# Editing a minibinder against ribosomal protein uS5

Target sequence: MKEKESSNKSEVQEKVLYVNRCAKVVKGGRRFSFSALVLVGDGKGGVGLGFAKANEVQDAIRKAVDEGRKKFYRFELFEHTIPHDTCAKHDGATVLIKSAPAGTGIIAGSHVRSLLEMTGVKDVVAKNLAGNNPGNQVRATLKALLKLQNRNHKLALRGQNGIIVSA

Starting minibinder: DSEFERQRKEAYQQMMEAAKKGDEQGVIKAFVKHLDENAVSPEQMEVYIEQLEKALDYYDKNQ

Modelled complex:
């Protein structure tokens, strides 16, 4: 939740997925720290995922947001859905993302749905095929999204070759 | 403001209920839940963080 209020408020959204408090064993007892997992997204096919630790929860969240903004990935949507089905794994989690017709909405578990909402996609179905760790599910979902290939991009490359030859 | 005050009180009540039951994860989940459900300004975020810290302090002192 930074004051980084741009001239376009809907440009980048931030959402805290979870926070954990961690204990450190030190001389003299226990000390606490916090970890946070945060999503950032622009609603235009761009998303980032950040994870950070700090001694105070506010700092963990701020650092995680900064990481998500730096490690920001982009993929192309197809109208209001994705161009094709995709699947990926991360540390025991397996997520399948399927395109869906208009009006379906986003059908997914809470953390995966949060990531998909950040992308700006309107109609998809995500299935959790394996694993129950939310962080790994979100990471698997991001990997699956990064596999998307836009059909129009492929057609443009073929058309460019054809146009050049005929000229 | 009165809607934020109501939401803030609900969040704190949920955090303290978890703390009184010895449920550390419940305290933190209540905090995150209320961040997710509300449009939260930076000033409002600081209030929720102060409440989280108070609830965790209570939990730590009563283990």

The target was small ribosomal subunit protein uS5 from an unclassified Chlamydiota, possibly a single domain of it. The site comprised strand residues K15 through R21, F32 and F34, helical residues V57, Q58 and I61, and loop residue M1. The 63-residue binder faced it with helices 2 and 3. All structures and changes in binding came from computation, and none was measured.

## 1. Candidate I28→L, I49→Y

In the starting design, the first incumbent, binder I28 on helix 2 lay against target V19 and R21, and I49 on helix 3 against V57 and Q58.

The candidate was superior by the score and became the incumbent. L28 touched V19 and N20, Y49 kept its predecessor's partners, and binder F31 gained contact with V57. Better nonpolar packing may have helped, though this comparison did not separate the edits.

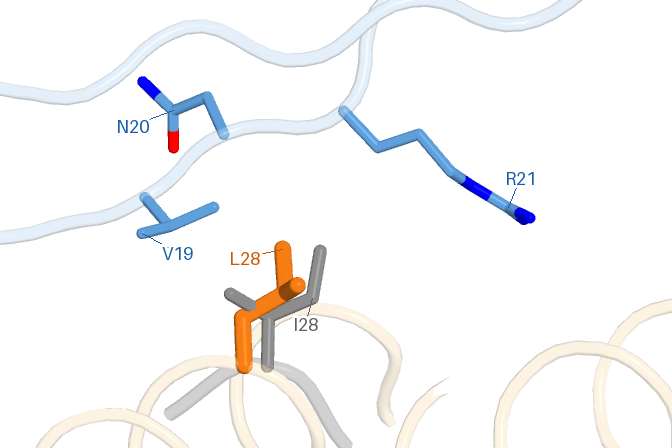
I28→L near target V19, N20 and R21, with the old side chain gray, the new one orange and target residues blue. Dashes in these pictures mark polar contacts in a single prediction; a bond that most other predictions lack is treated as absent in the text.

## 2. Candidate Q25→D, D60→Q

Binder Q25 hydrogen-bonded to target N20, while D60 formed a salt bridge with R21 and rested on F32.

These edits were predicted to be deleterious and were dropped. D25 only grazed N20, and Q60 only grazed F32. The binder shifted, gaining a hydrogen bond from its E46 to target Q58 but losing the packing of Y49 on V57 and L56 on R21. Shortening residue 25 or neutralizing residue 60 could each have removed a polar anchor.

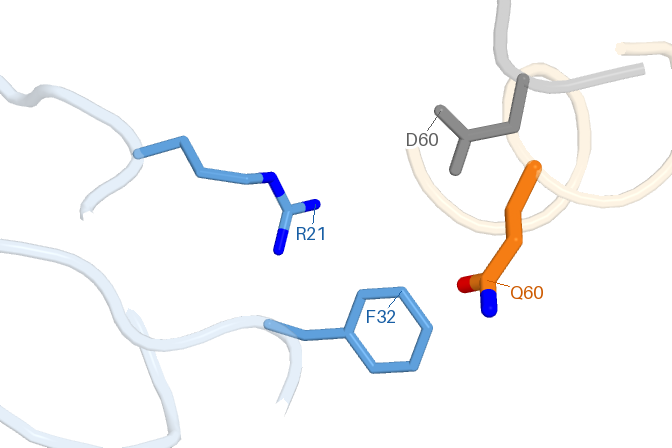
D60→Q beside target R21 and F32.

## 3. Candidate E24→Q, L35→Q

Binder E24 made a salt bridge with target R21, and L35 brushed I61.

By the score, the candidate was inferior, so the incumbent stayed. Q24 hydrogen-bonded to R21 and lay against it, while Q35 reached V16. A neutral amide may have suited arginine less than a carboxylate did, but placing a polar group beside valine could also have been costly.

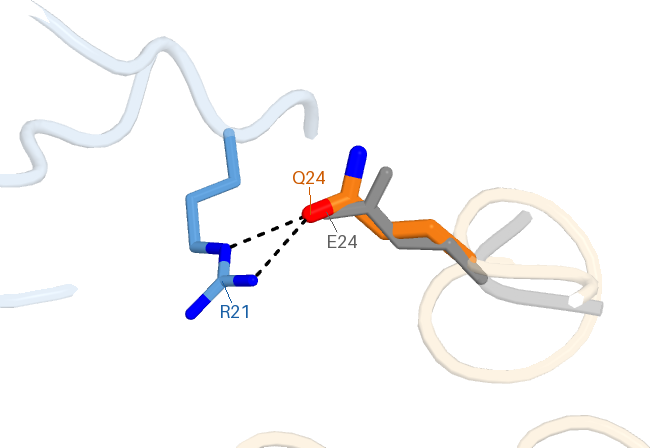
E24→Q beside target R21.

## 4. Candidate V40→S, A55→V

Neither binder V40, in a loop, nor A55, on helix 3, touched the target consistently.

The pair was predicted to be beneficial, and both edits were carried forward. S40 and V55 also lacked steady target contacts, so the interface offered no explanation. An effect on the binder's own fold was possible.

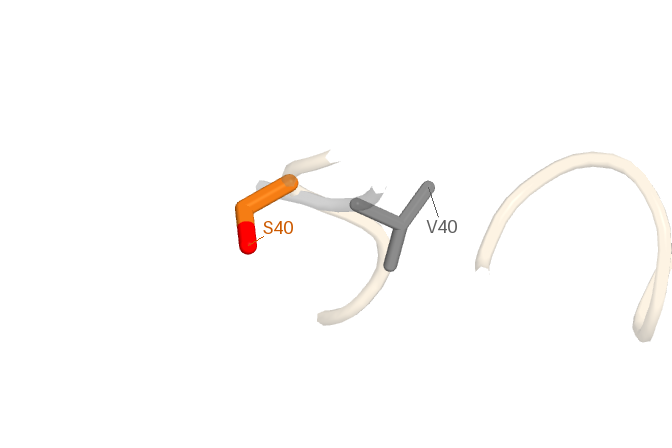
V40→S, with no target residue near enough to draw.

## 5. Candidate L35→Y, L56→D

Binder L35 lightly touched target V16 and I61, while L56 sat against R21 and F34.

This candidate was far inferior by the score and was discarded. It could not be placed reliably on the target. Aspartate may have been ill suited to the nonpolar surface of F34, or tyrosine too bulky at position 35.

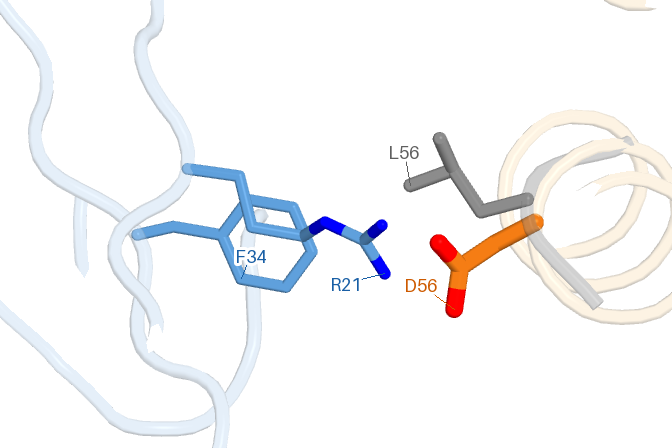
L56→D, overlaid on the earlier design's pose, with target R21 and F34.

## 6. Candidate E17→A

Binder E17, on helix 1, had no persistent contact with the target.

The edit was predicted to be neutral and was not kept. A17 likewise stayed clear of the target, which probably explained why removing the charge mattered so little.

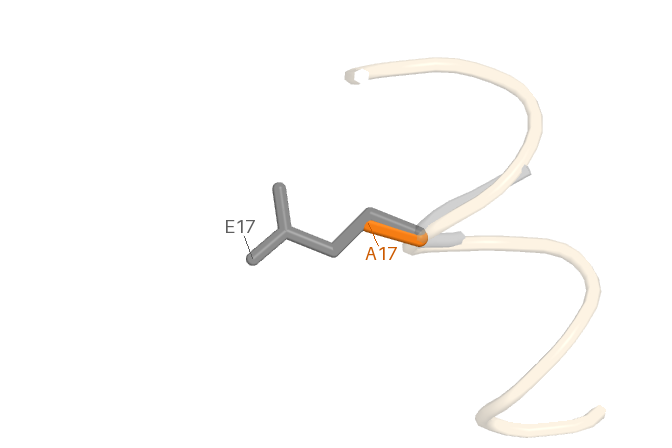
E17→A, with no target residue within drawing range.

## 7. Candidate V32→I, L56→W

Binder V32 nestled against target V16, Y18 and V19, and L56 against R21 and F34.

The prediction was strongly deleterious, leaving the incumbent in place. No dependable binding arrangement emerged. Both edits preserved hydrophobicity but added bulk, so crowding at either position was a plausible cause.

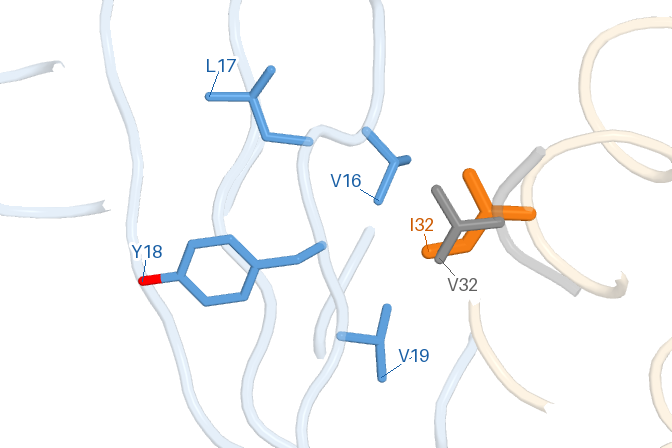
V32→I beside target V16, L17, Y18 and V19.

## 8. Candidate E24→P

Binder E24, on helix 2, lay along target R21 and formed a salt bridge with it.

Proline proved far inferior by the score and was rejected. P24 held no steady target contact, although binder L28 now touched R21. Losing the charge pair was a likely cost, and proline may also have disturbed the helix.

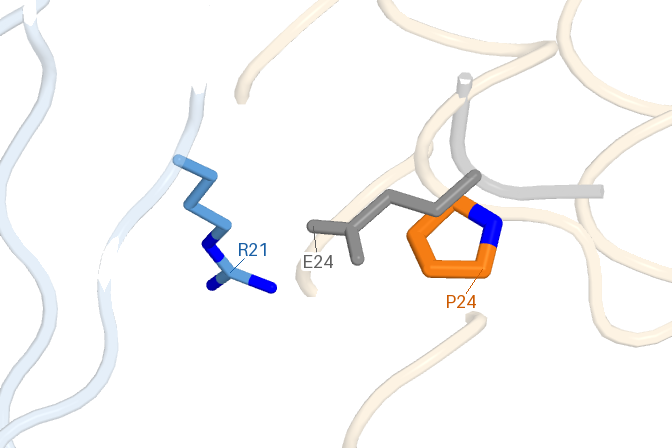
E24→P near target R21.

## 9. Candidate L28→Q, L35→K

Binder L28 rested on target V19 and N20, while L35 skimmed V16 and I61.

Together, the edits were predicted to be strongly deleterious, and neither was retained. The binder's position became uncertain. Both put polar side chains near nonpolar target residues, where shedding water would probably bring little compensation.

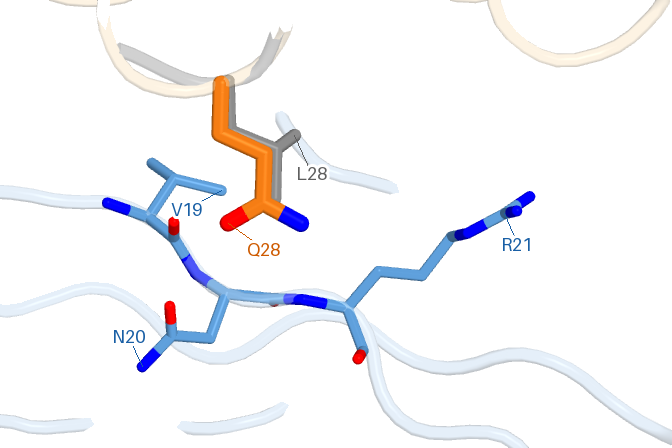
L28→Q, superimposed on the earlier design's pose, with target V19, N20 and R21.

## 10. Candidate Y49→I

This edit restored the starting residue at binder position 49, where tyrosine lay against target V57 and Q58.

The reversion was inferior by the score, so Y49 remained. I49 touched the same residues, but the broader aromatic ring may have covered them better. This isolated a predicted benefit from Y49 without establishing whether I28→L had also helped.

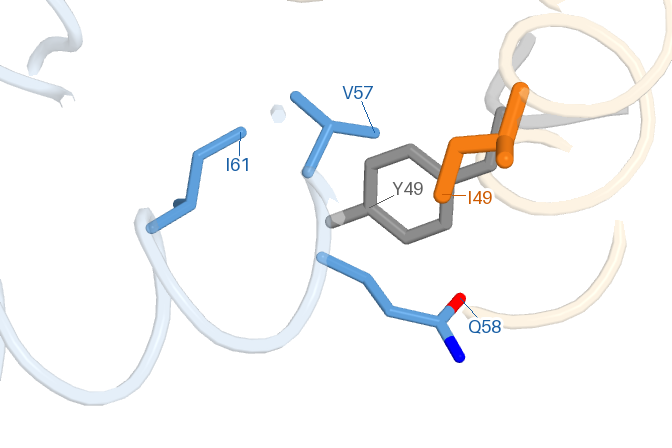
Y49→I beside target V57, Q58 and I61.

## 11. Candidate L28→Q

Binder L28, in contact with target V19 and N20, was edited alone this time.

Glutamine was predicted to be strongly deleterious and was set aside. Q28 kept both partners, suggesting that V19 needed a nonpolar neighbor and that proximity was not enough. This edit could account for much of candidate 9's decline, leaving the effect of L35→K unknown.

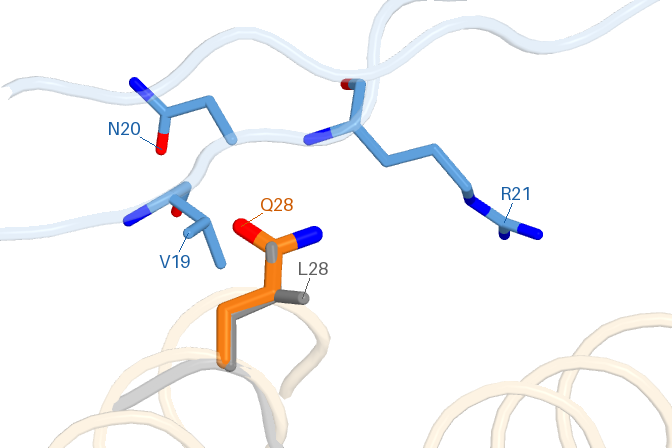
L28→Q beside target V19, N20 and R21.

## 12. Candidate F31→Y, L52→S

Binder F31 and L52, on helices 2 and 3 respectively, both pressed against target V57.

The score rated the candidate far inferior, and the incumbent stood. Y31 touched V57 and F34, but S52 had no stable target contact. The binder moved, and its V32 lost contact with target V16. Serine may have left a gap beside V57, though the added hydroxyl at position 31 could also have interfered.

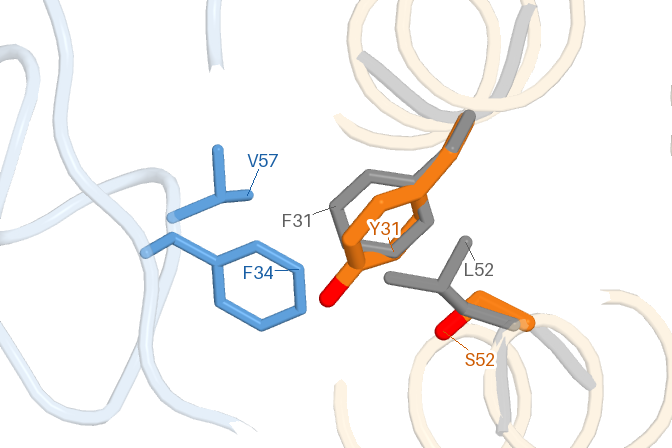
F31→Y and L52→S with target F34 and V57, the old binder overlaid on the new pose.

## 13. Candidate E24→D, Q25→L

Binder E24 packed against target R21 and paired with its charge, while Q25 made only slight contact with N20 in this incumbent.

A strongly deleterious effect was predicted, and the edits were abandoned. D24 lost steady contact with the target, and L25 just brushed N20. Aspartate retained the charge but may have been too short to reach R21. A contribution from L25 could not be excluded.

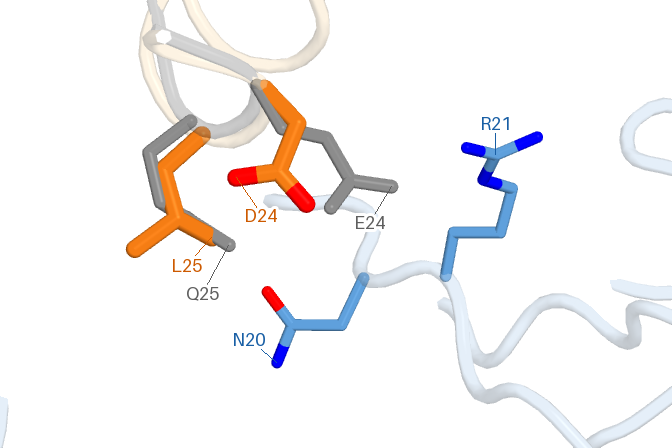
E24→D and Q25→L near target N20 and R21.

## 14. Candidate Q25→F, D36→E

Binder Q25 grazed target N20, while D36 lay against K15 and formed a salt bridge with it.

The candidate came out far inferior by the score and went no further. Modelling gave no trustworthy placement. A large ring beside polar N20 or a longer acid at position 36 might have disrupted the fit.

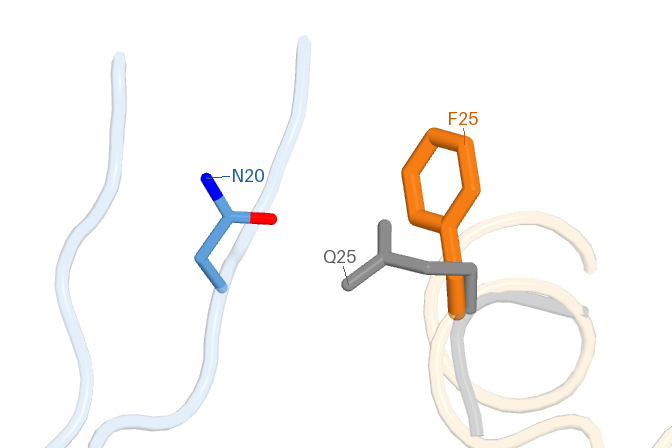
Q25→F, laid onto the earlier design's pose, with target N20.

## 15. Candidate D36→Q

This edit replaced binder D36, the salt-bridge partner of target K15, with a neutral amide.

Its predicted effect was neutral, so the incumbent was retained. Q36 touched K15 and V16 and hydrogen-bonded to the V16 backbone. Unlike a carboxylate, an amide can donate hydrogen bonds, and the new contacts may have offset the lost salt bridge.

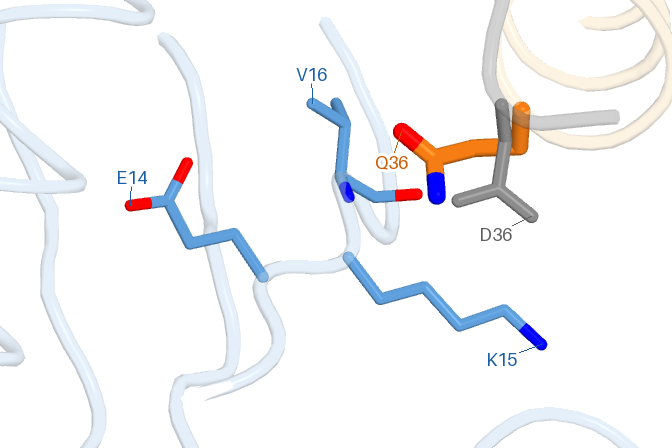
D36→Q beside target E14, K15 and V16.

## 16. Candidate D36→N

Binder D36, still paired with target K15, was exchanged for an amide of similar size.

Asparagine was superior by the score, making this candidate the incumbent. N36 touched K15 and V16 and hydrogen-bonded to the V16 backbone. Because Q36 had done the same without a gain, those contacts alone did not explain the result. The shorter side chain may have formed them with less strain or loss of flexibility.

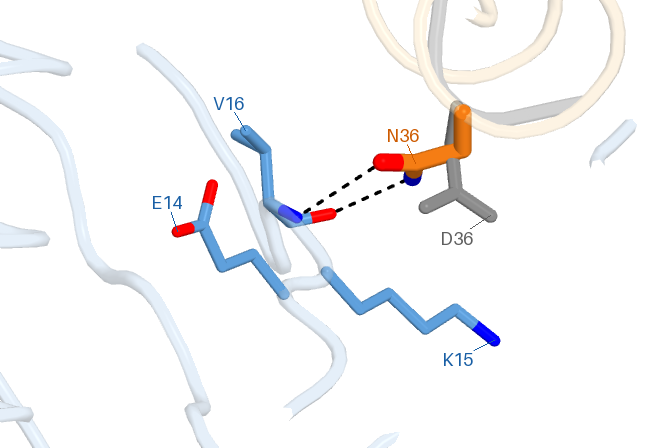
D36→N beside target E14, K15 and V16.

## The final design and what the target favors

The best design carried I28→L, N36 in place of D36, V40→S, I49→Y and A55→V. It was far superior to the start by the score, with a confidently predicted interface.

Final sequence: DSEFERQRKEAYQQMMEAAKKGDEQGVLKAFVKHLNENASSPEQMEVYYEQLEKVLDYYDKNQ

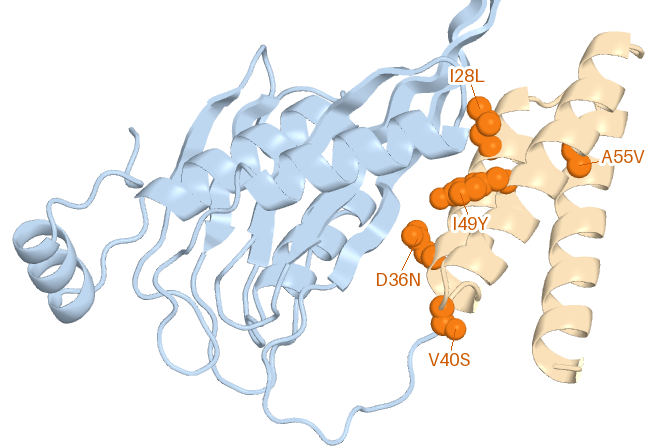
The final complex, with the target pale blue, the binder pale orange and side chains changed from the start as orange spheres.

The predictions favored a largely nonpolar center. Binder L28 and V32 covered the target strand around V19, while F31, Y49 and L52 gathered around V57, and L56 met R21 and F34. Single edits supported leucine over glutamine at position 28 and tyrosine over isoleucine at 49.

Around that center, the predictions favored polar side chains of suitable length. Binder E24 and D60 formed salt bridges with target R21, Q25 hydrogen-bonded to N20 in the final model, and the short amide N36 reached the V16 backbone.

The clearest edits to avoid were proline at binder position 24 and glutamine at 28. Paired edits also argued, less conclusively, against shortening or neutralizing E24, neutralizing D60, replacing Q25 or L35, and adding bulk or polarity to the nonpolar center.